Interviewer: The target is a Chitinophaga toxin, or possibly one domain of it: MEKLYIENYLKALHHKIKVGGIIKYVDDEKKNSMALLVMELPLGERKKVIEELRVEDYIGGPIENKGSADAPVVWVFGKMIREYEVCIKISIGEKNDSPICISFHPAKEPMVYPFKHQ

The starting binder is a nanobody: QVQLQESGGGLVQPGGSLRLSCAASGRTSGILAMSWFRQAPGKEREFVAVARWVDDKTFYADSVQGRFTVSRDDAKNTVYLQMNSLKPEDTAVYYCAIQAQVGEYSFQWYWGQGTQVTVSA

Computed backbone of the complex, before any changes:
């Protein structure tokens, strides 16, 4: 996957967050709400992590969003937060909608980062 | 496993056109997108275009926007790259690639062997 394609997505995502100021979270899903408790994640840390995502954090996608028949596609990123490898799934949403973070929780298995140097 | 068969490359004059084809066969579950990349001698491989299966959208590199068009034939699992207004700097080996999701956090890339496009007077 070419880095520029992913960089353009991240630019669009970060611009939308900057302009709108809000990321929606799916916290009523058990994995996401339990992850916040387990990781003892400070208020606002999820937004900071998402704002700092770079091409090296890309894992895969975009993939289908299983949660809605009309849902925009979801991009998959990974990030080390202290001792946790965290899976982050984000939809940028439609033109006028806030981005939605579908997943923010520890990964069940190691993730592979195609653009991260070893 | 996915097998990719590219065709349509060749020699063309500046301003000319070519149409590349990429046909996918084999076990194709989880296909997310089919993409075109190119590599000129001595340069890094670069993204050209993508046709996404998941939402039917297409995207292009800035260098080919407005000149190249990607299209799909879902019945044949085939993607085409229509290349118009070709320039000498478009000279490269063009590769078809597929990204497939093979697990929750596992994504597999499959690559074709490439087809040569040469734009020369």
């Amino acid at each position: 996957m070419e880095k520029l394609y992913i960089e353009n997505y991240l630019k669009a995502l970060h611009h939308k967050i900057k302009v709108g100021g809000i990321i929606k979270y799916v916290d009523d899903e058990k994995k996401n709400s339990m992850a916040l408790l387990v990781m003892e994640l400070p208020l606002g840390e999820r937004k900071k992590v998402i704002e700092e995502l770079r091409v090296e954090d890309y894992i895969g996608g975009p993939i289908e969003n299983k949660g809605s028949a009309d849902a925009p596609v979801v991009w998959v990123f990974g990030k080390m937060i202290r001792e946790y490898e965290v899976c982050i799934k984000i939809s940028i949403g439609e033109k006028n909608d806030s981005p939605i973070c579908i997943s923010f929780h520890p990964a069940k298995e190691p993730m592979v980062y195609p653009f991260k140097h070893q | 496993q996915v097998q990719l068969q590219e065709s349509g490359g060749g020699l063309v004059q500046p301003g000319g056109s070519l149409r590349l084809s990429c046909a996918a066969s084999g076990r194709t579950s989880g296909i997310l997108a089919m993409s075109w990349f190119r590599q000129a001698p001595g340069k890094e491989r670069e993204f050209v275009a993508v046709a996404r299966w998941v939402d039917d959208k297409t995207f292009y590199a800035d260098s080919v926007q407005g000149r190249f068009t990607v299209s799909r034939d879902d019945a044949k699992n085939t993607v085409y790259l229509q290349m118009n207004s070709l320039k000498p700097e478009d000279t490269a080996v063009y590769y078809c690639a597929i990204q497939a999701q093979v697990g929750e956090y596992s994504f597999q890339w499959y690559w074709g062997q490439g087809t040569q496009v040469t734009v020369s007077a």

Which site are we discussing?

Designer: A mostly loop surface of the target, including its N-terminus and first helix, Y58 to E64, strand residues C87 and K89, and A107 to V112. Numbering is sequential along each chain, with no antibody scheme. All structures and outcomes here are computed predictions, untested by experiment.

Interviewer: Explain what the substitutions F107Y and W109Y do to binding.

Designer: The starting binder has no reliable pose, so these CDR3 residues have no assignable contacts. The pair is predicted to impair binding. The variant cannot be placed either, leaving the reason unclear.

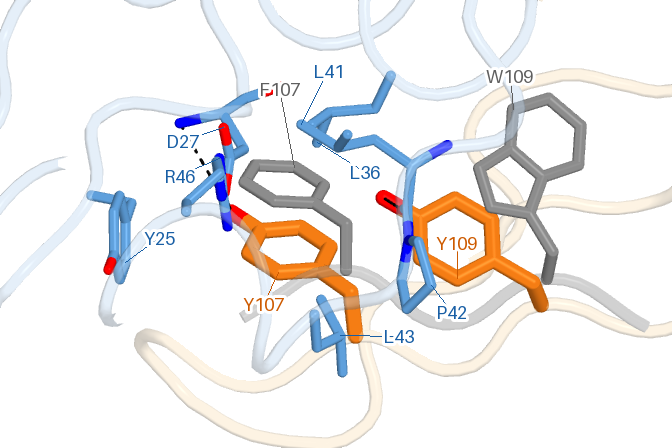
F107Y and W109Y near target Y25, L41 and R46, with the old binder laid onto the new pose, old side chains gray, new ones orange and target residues blue. Here and below, any dashes link polar atoms that lie close in one sampled model; the discussion ignores those that don't recur across predictions.

Interviewer: Describe how the A33N, W53L variant binds compared with the start.

Designer: Neither A33 in CDR1 nor W53 in CDR2 has a defined partner. The variant is predicted to bind more tightly and becomes the incumbent, the design that further substitutions build on. A pose emerges with N33 grazing target G61 and L53 making no lasting contact, too little to explain the gain.

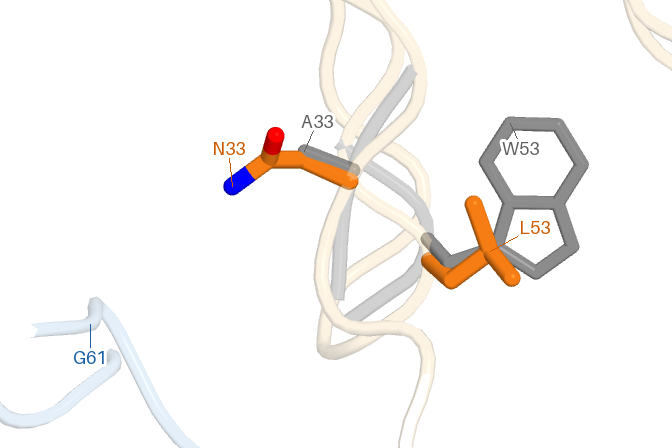
A33N and W53L with target G61.

Interviewer: How does K57L with G103R compare in affinity?

Designer: Neither K57 in CDR2 nor G103 in CDR3 steadily touches the target. Predicted affinity falls short of the incumbent's. The pose becomes uncertain, which the contacts don't explain.

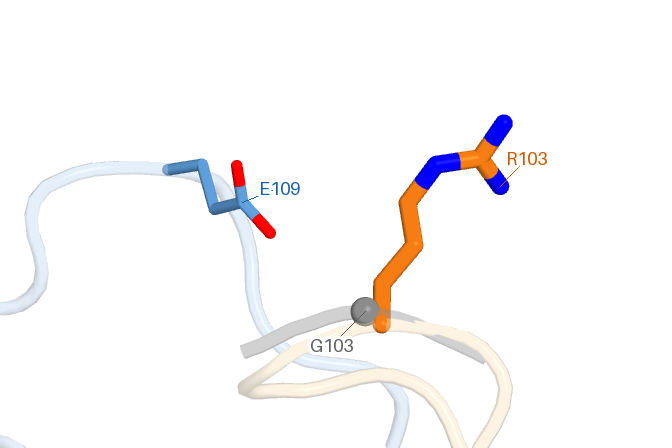
G103R with target E109.

Interviewer: Tell me whether L32N with D55E affects binding.

Designer: L32 in CDR1 rests on target I63, and D55 in CDR2 on target V73. It seems to: predicted binding weakens greatly. No dependable pose remains, perhaps because polar asparagine suits the isoleucine poorly, though D55E may contribute.

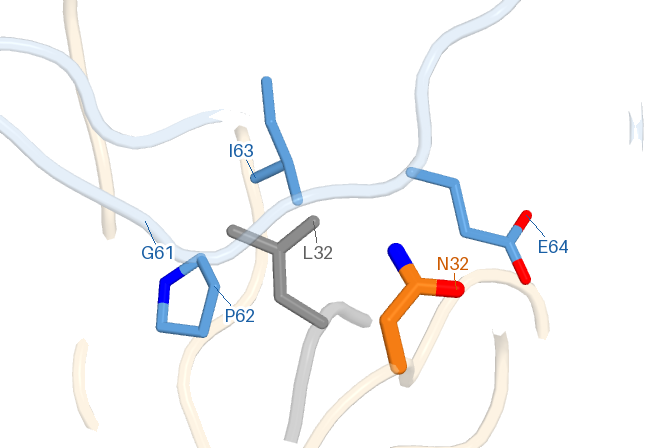
L32N beside target G61 to E64.

Interviewer: Does R52P with W109D retain, exceed or fall short of the incumbent's binding?

Designer: R52 in CDR2 hydrogen-bonds to target Y5 and lies against P62, while W109 contacts target E2. The variant far exceeds it in predicted binding and takes its place. P52 only brushes target Y5 and P62, and D109 hydrogen-bonds to the target's M1 backbone. Binder N33 now contacts target M1 and bonds to the G61 backbone, and binder V54 meets target P62. Removing two bulky side chains may let the surfaces settle together.

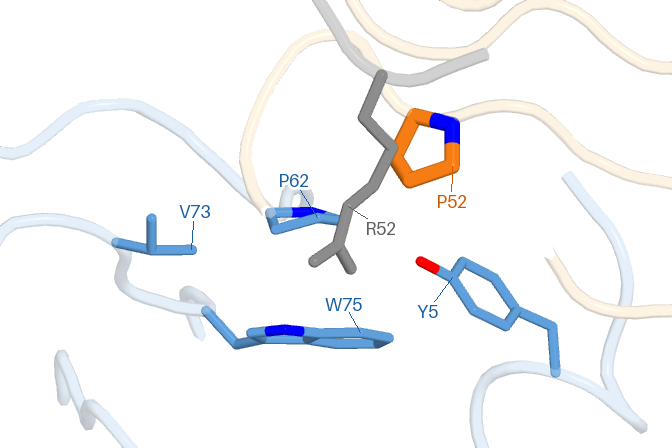
R52P with target Y5, P62, V73 and W75.

Interviewer: Explain what V54S and S106R do.

Designer: V54 in CDR2 lies against target P62, I63, E64 and V73, while S106 in CDR3 grazes target V112. They enhance predicted binding, and both are kept. S54 only skims target V73, but R106 rests on target V112, and binder P52 and L53 settle against target Y5 and I63, respectively. Arginine's reach may help, as may a closer fit around the smaller serine.

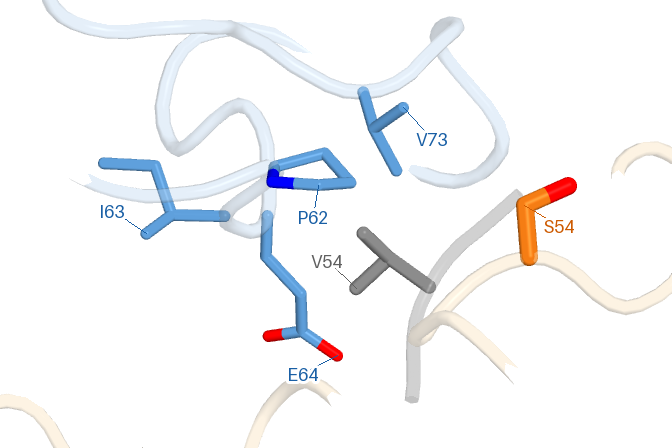
V54S with target P62, I63, E64 and V73.

Interviewer: Describe how the K57L, Q108E variant binds.

Designer: K57 brushes target Y5, and Q108 in CDR3 has no steady partner. It is predicted to bind about as the incumbent does, so neither is kept. L57 contacts target P62 and bonds through its backbone to target Y5, while E108 stays free. Added contacts need not bring a gain.

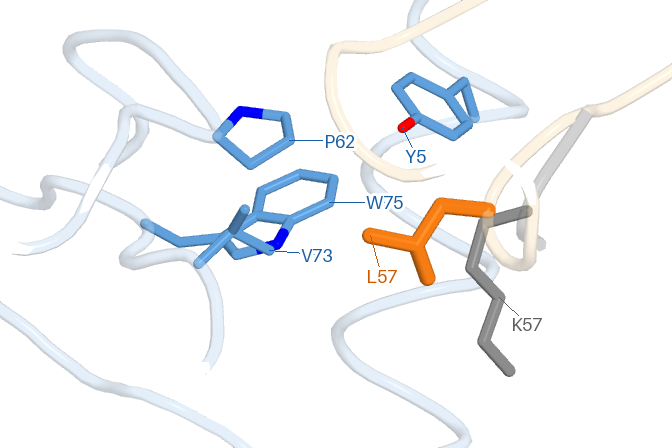
K57L with target Y5, P62, V73 and W75.

Interviewer: How does V50L with Q99S compare in affinity?

Designer: V50 in CDR2 touches target Y5, and Q99 in CDR3 hydrogen-bonds to target Y58 and the G61 backbone. The variant is predicted to fall short. L50 adds contact with target M1, but S99 loses both bonds, probably because serine is too short.

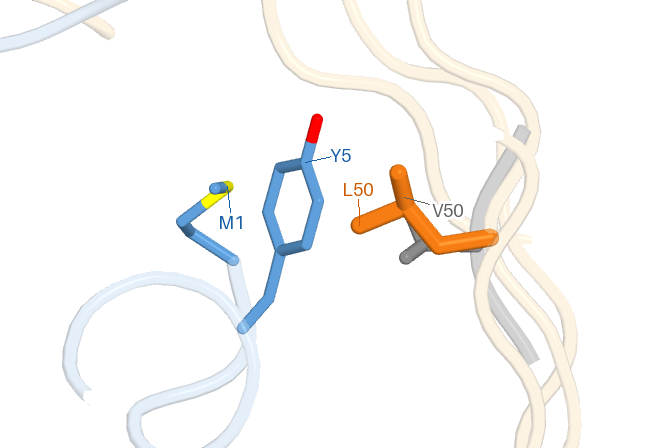
V50L with target M1 and Y5.

Interviewer: Tell me whether N33A with F107I affects binding.

Designer: N33 contacts target M1 and bonds to the G61 backbone, while F107 covers target I59, G60 and I63. It seems to: modelled binding weakens sharply, with no reliable pose. Alanine's side chain cannot hydrogen-bond and isoleucine lacks the flat ring, so either loss could be responsible.

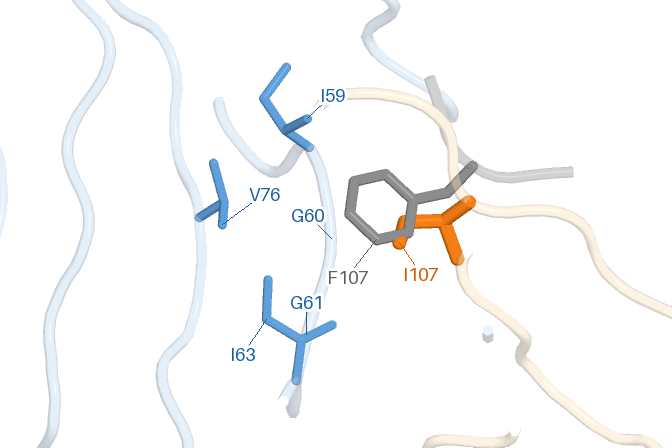
F107I with target I59, G60, G61, I63 and V76.

Interviewer: Does Q99E with Y105F retain, exceed or fall short of the incumbent's binding?

Designer: Q99 bonds to target Y58 and G61. Y105 in CDR3 nestles among target C87, A107, E109 and M111, hydrogen-bonds to the K108 backbone, and pairs backbone to backbone with V112. The variant falls far short in the prediction. Its pose differs, with E99 forming a salt bridge to target K89 and F105 against target P72, I100 and I102. The missing hydroxyl, the new charge or both may disfavor the earlier pose.

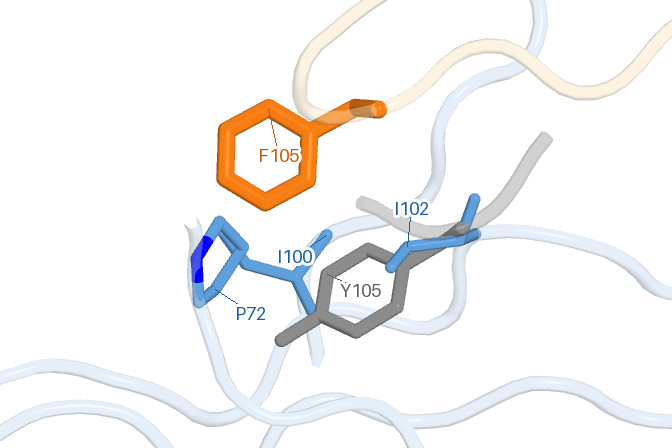
Y105F with target P72, I100 and I102, the old binder laid onto the new pose.

Interviewer: Explain what Q99D and F107I do.

Designer: Q99 and F107 both engage the target loop from Y58 to I63. The pair severely impairs predicted binding, and the pose is unresolved. Shortening the hydrogen-bonding side chain and removing the ring plausibly loosen two holds on one loop.

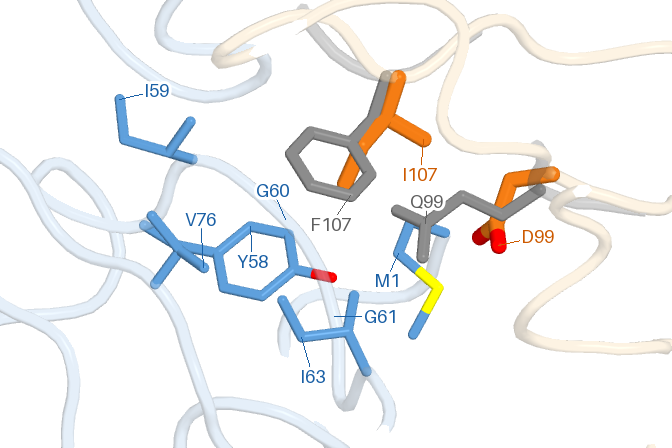
F107I and Q99D with target Y58 to G61 and I63, the variant laid onto the earlier design's pose.

Interviewer: Describe how the L53D, Y105R variant binds.

Designer: L53 leans on target I63 and E64, and Y105 sits by target C87 and M111. It is predicted to bind far more weakly, without a settled pose. Aspartate may be repelled by target E64, and arginine may fit the tyrosine's niche badly.

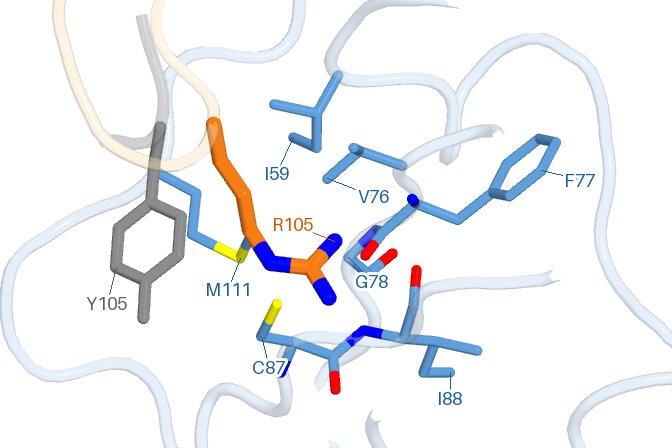
Y105R with target I59, V76, C87 and M111, the variant laid onto the earlier design's pose.

Interviewer: How does Q99W with E104D compare in affinity?

Designer: Q99 bonds to target Y58 and G61, while E104 in CDR3 forms a salt bridge with target K89 and touches K108. Predicted affinity falls short. W99 still bonds to target Y58 and contacts M1 and P114, but neither it nor binder N33 bonds to target G61, and N33 leaves target M1. D104 bridges to target K108 instead, close to the negative E109. Crowding and repulsion may outweigh the new contacts.

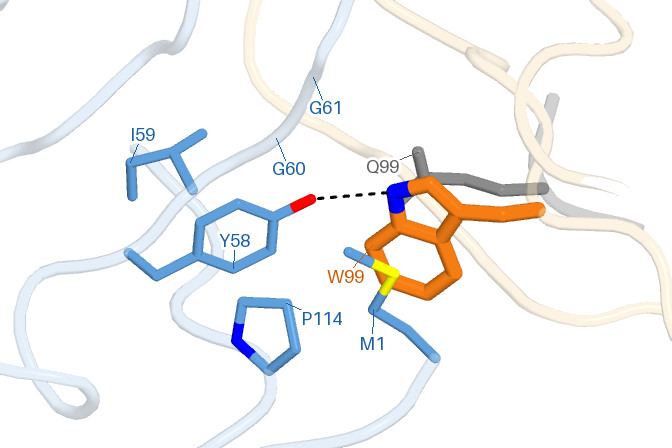
Q99W with target M1, Y58, G61 and P114.

Interviewer: Tell me whether F59L with Y105N affects binding.

Designer: F59 in CDR2 spans target helix residues L4, Y5 and N8, and Y105 engages target C87 and the A107 to V112 loop. It seems to: computed binding weakens greatly. L59 loses target N8, while N105 only touches target M111 and bonds to K89. The smaller side chains probably cannot cover what the rings do.

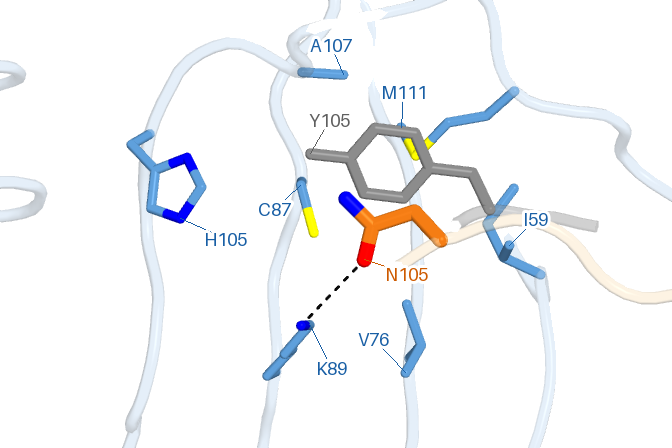
Y105N with target C87, K89, A107 and M111.

Interviewer: Does V50L with D109V retain, exceed or fall short of the incumbent's binding?

Designer: V50 touches target Y5, and D109 bonds to the target's M1 backbone. It is predicted to fall short. L50 adds target M1, but V109 has no steady partner. Binder N33 loses target M1, F59 loses target N8, and Y105 loses its bond to target V112, suggesting a shift across the interface.

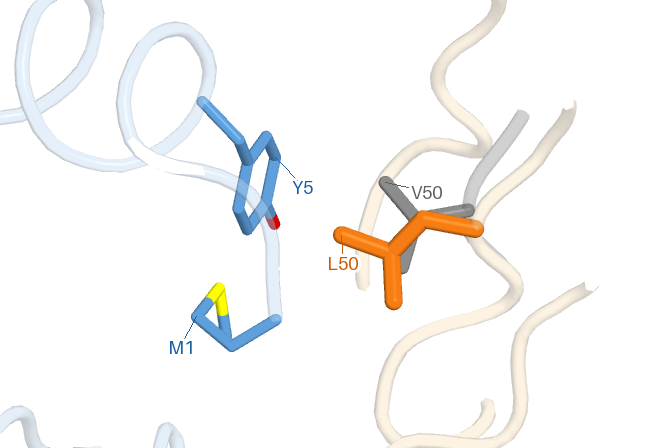
V50L beside target M1 and Y5.

Interviewer: Explain what L32V and Y105K do.

Designer: L32 rests on target I63, and Y105 occupies the niche by target M111. They greatly impair predicted binding, leaving no trustworthy pose. Flexible, charged lysine is probably a poor stand-in for tyrosine, and valine may not reach as leucine does.

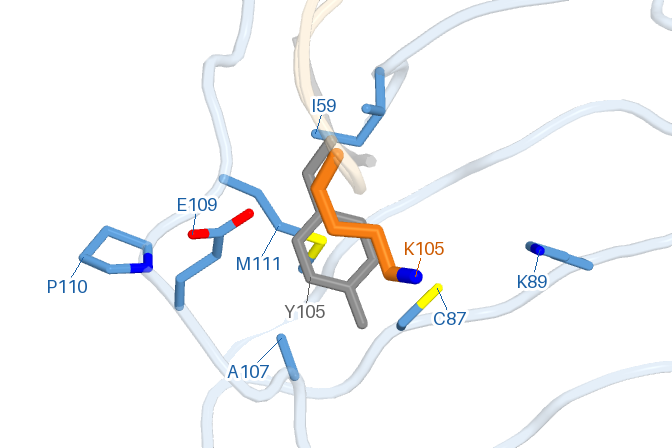
Y105K with target C87, K89, A107, E109 and M111.

Interviewer: Describe how the V50M, F59N variant binds.

Designer: Both old residues touch target Y5, and F59 also reaches target L4 and N8. It is expected to bind much more weakly. Both new residues touch only Y5, and target V112 loses its bond to binder Y105 and its contact with R106. Poorer coverage of the helix may unsettle CDR3 too.

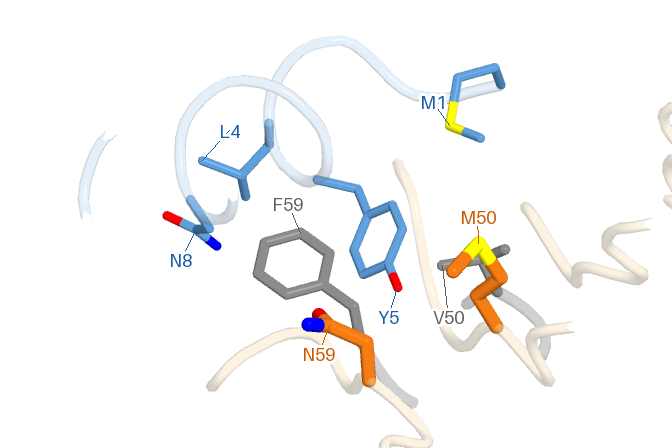
F59N and V50M with target M1, L4, Y5 and N8.

Interviewer: How does V50F with D109E compare in affinity?

Designer: V50 meets target Y5, and D109 bonds to target M1. The variant falls short in predicted affinity. E109 keeps the bond, F50 adds target M1, and binder E104 gains a salt bridge to target K31. However, binder N33, P52 and F59 lose their contacts with target M1, Y5 and N8, respectively. The larger ring may displace its neighbors.

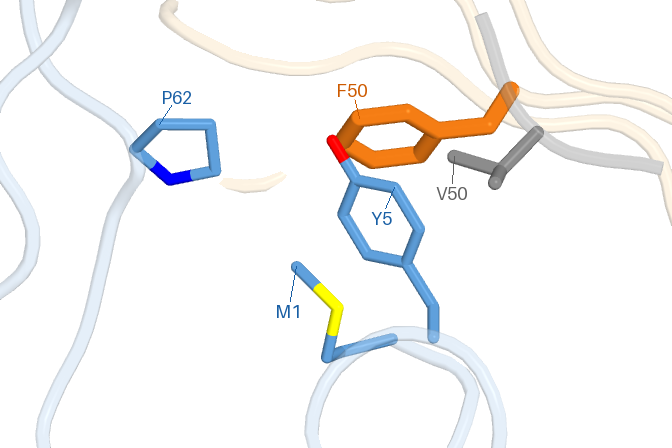
V50F with target M1, Y5 and P62.

Interviewer: Tell me whether L53W with D109E affects binding.

Designer: L53 lies against target I63 and E64, and D109 bonds to target M1. It seems to: predicted binding weakens. E109 keeps the bond and binder S54 gains target E64, but W53 finds no steady contact. Binder N33 loses target M1 and G61, and P52 loses target Y5. Tryptophan may be too bulky here, or the longer glutamate may shift the binder.

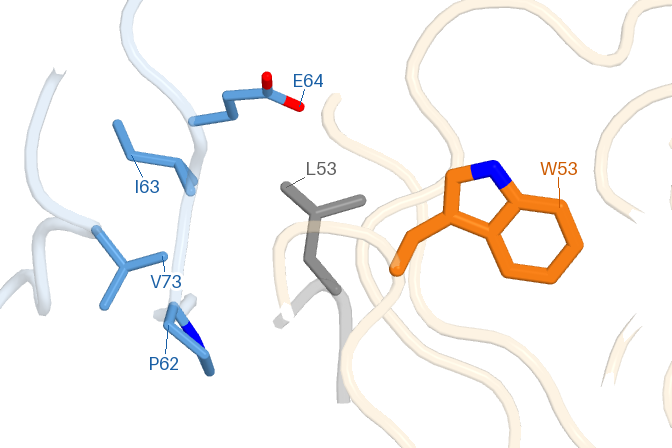
L53W with target P62, I63, E64 and V73.

Interviewer: Which design is best overall?

Designer: The one carrying A33N, R52P, W53L, V54S, S106R and W109D: QVQLQESGGGLVQPGGSLRLSCAASGRTSGILNMSWFRQAPGKEREFVAVAPLSDDKTFYADSVQGRFTVSRDDAKNTVYLQMNSLKPEDTAVYYCAIQAQVGEYRFQDYWGQGTQVTVSA

It is predicted to bind far better than the start, with moderate confidence in its modelled interface.

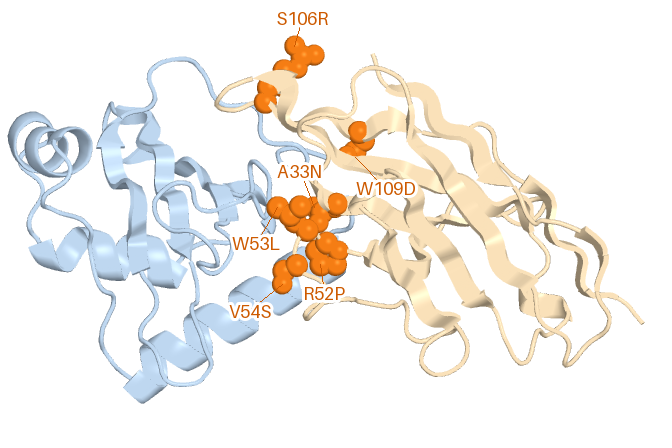
The whole final complex, with the target pale blue, the binder pale orange and side chains that differ from the start as orange spheres.

Interviewer: What does this target want from a binder?

Designer: Because the substitutions come in pairs, each single preference is an inference. The predictions favor three aromatic anchors: Y105 between target C87 and the A107 to V112 loop, F107 over target I59, G60 and I63, and F59 on the target's first helix. Every variant that replaces one of them in this design fares far worse.

Around these, they favor neutral amides at binder 33 and 99 for bonding to the target's G61 backbone, aspartate at 109 for the target's M1 backbone, and glutamate at 104 for target K89. Leucines at binder 32 and 53 suit target I63, compact V50 and P52 suit target Y5, and R106 reaches target V112. Framework F47 adds contact with target E2.

They argue against extra bulk at binder 50, 53 and 99, acidic residues at 53 and 99, and replacing the tyrosine at 105, even with phenylalanine. A new contact is no reason to keep a substitution that costs established ones.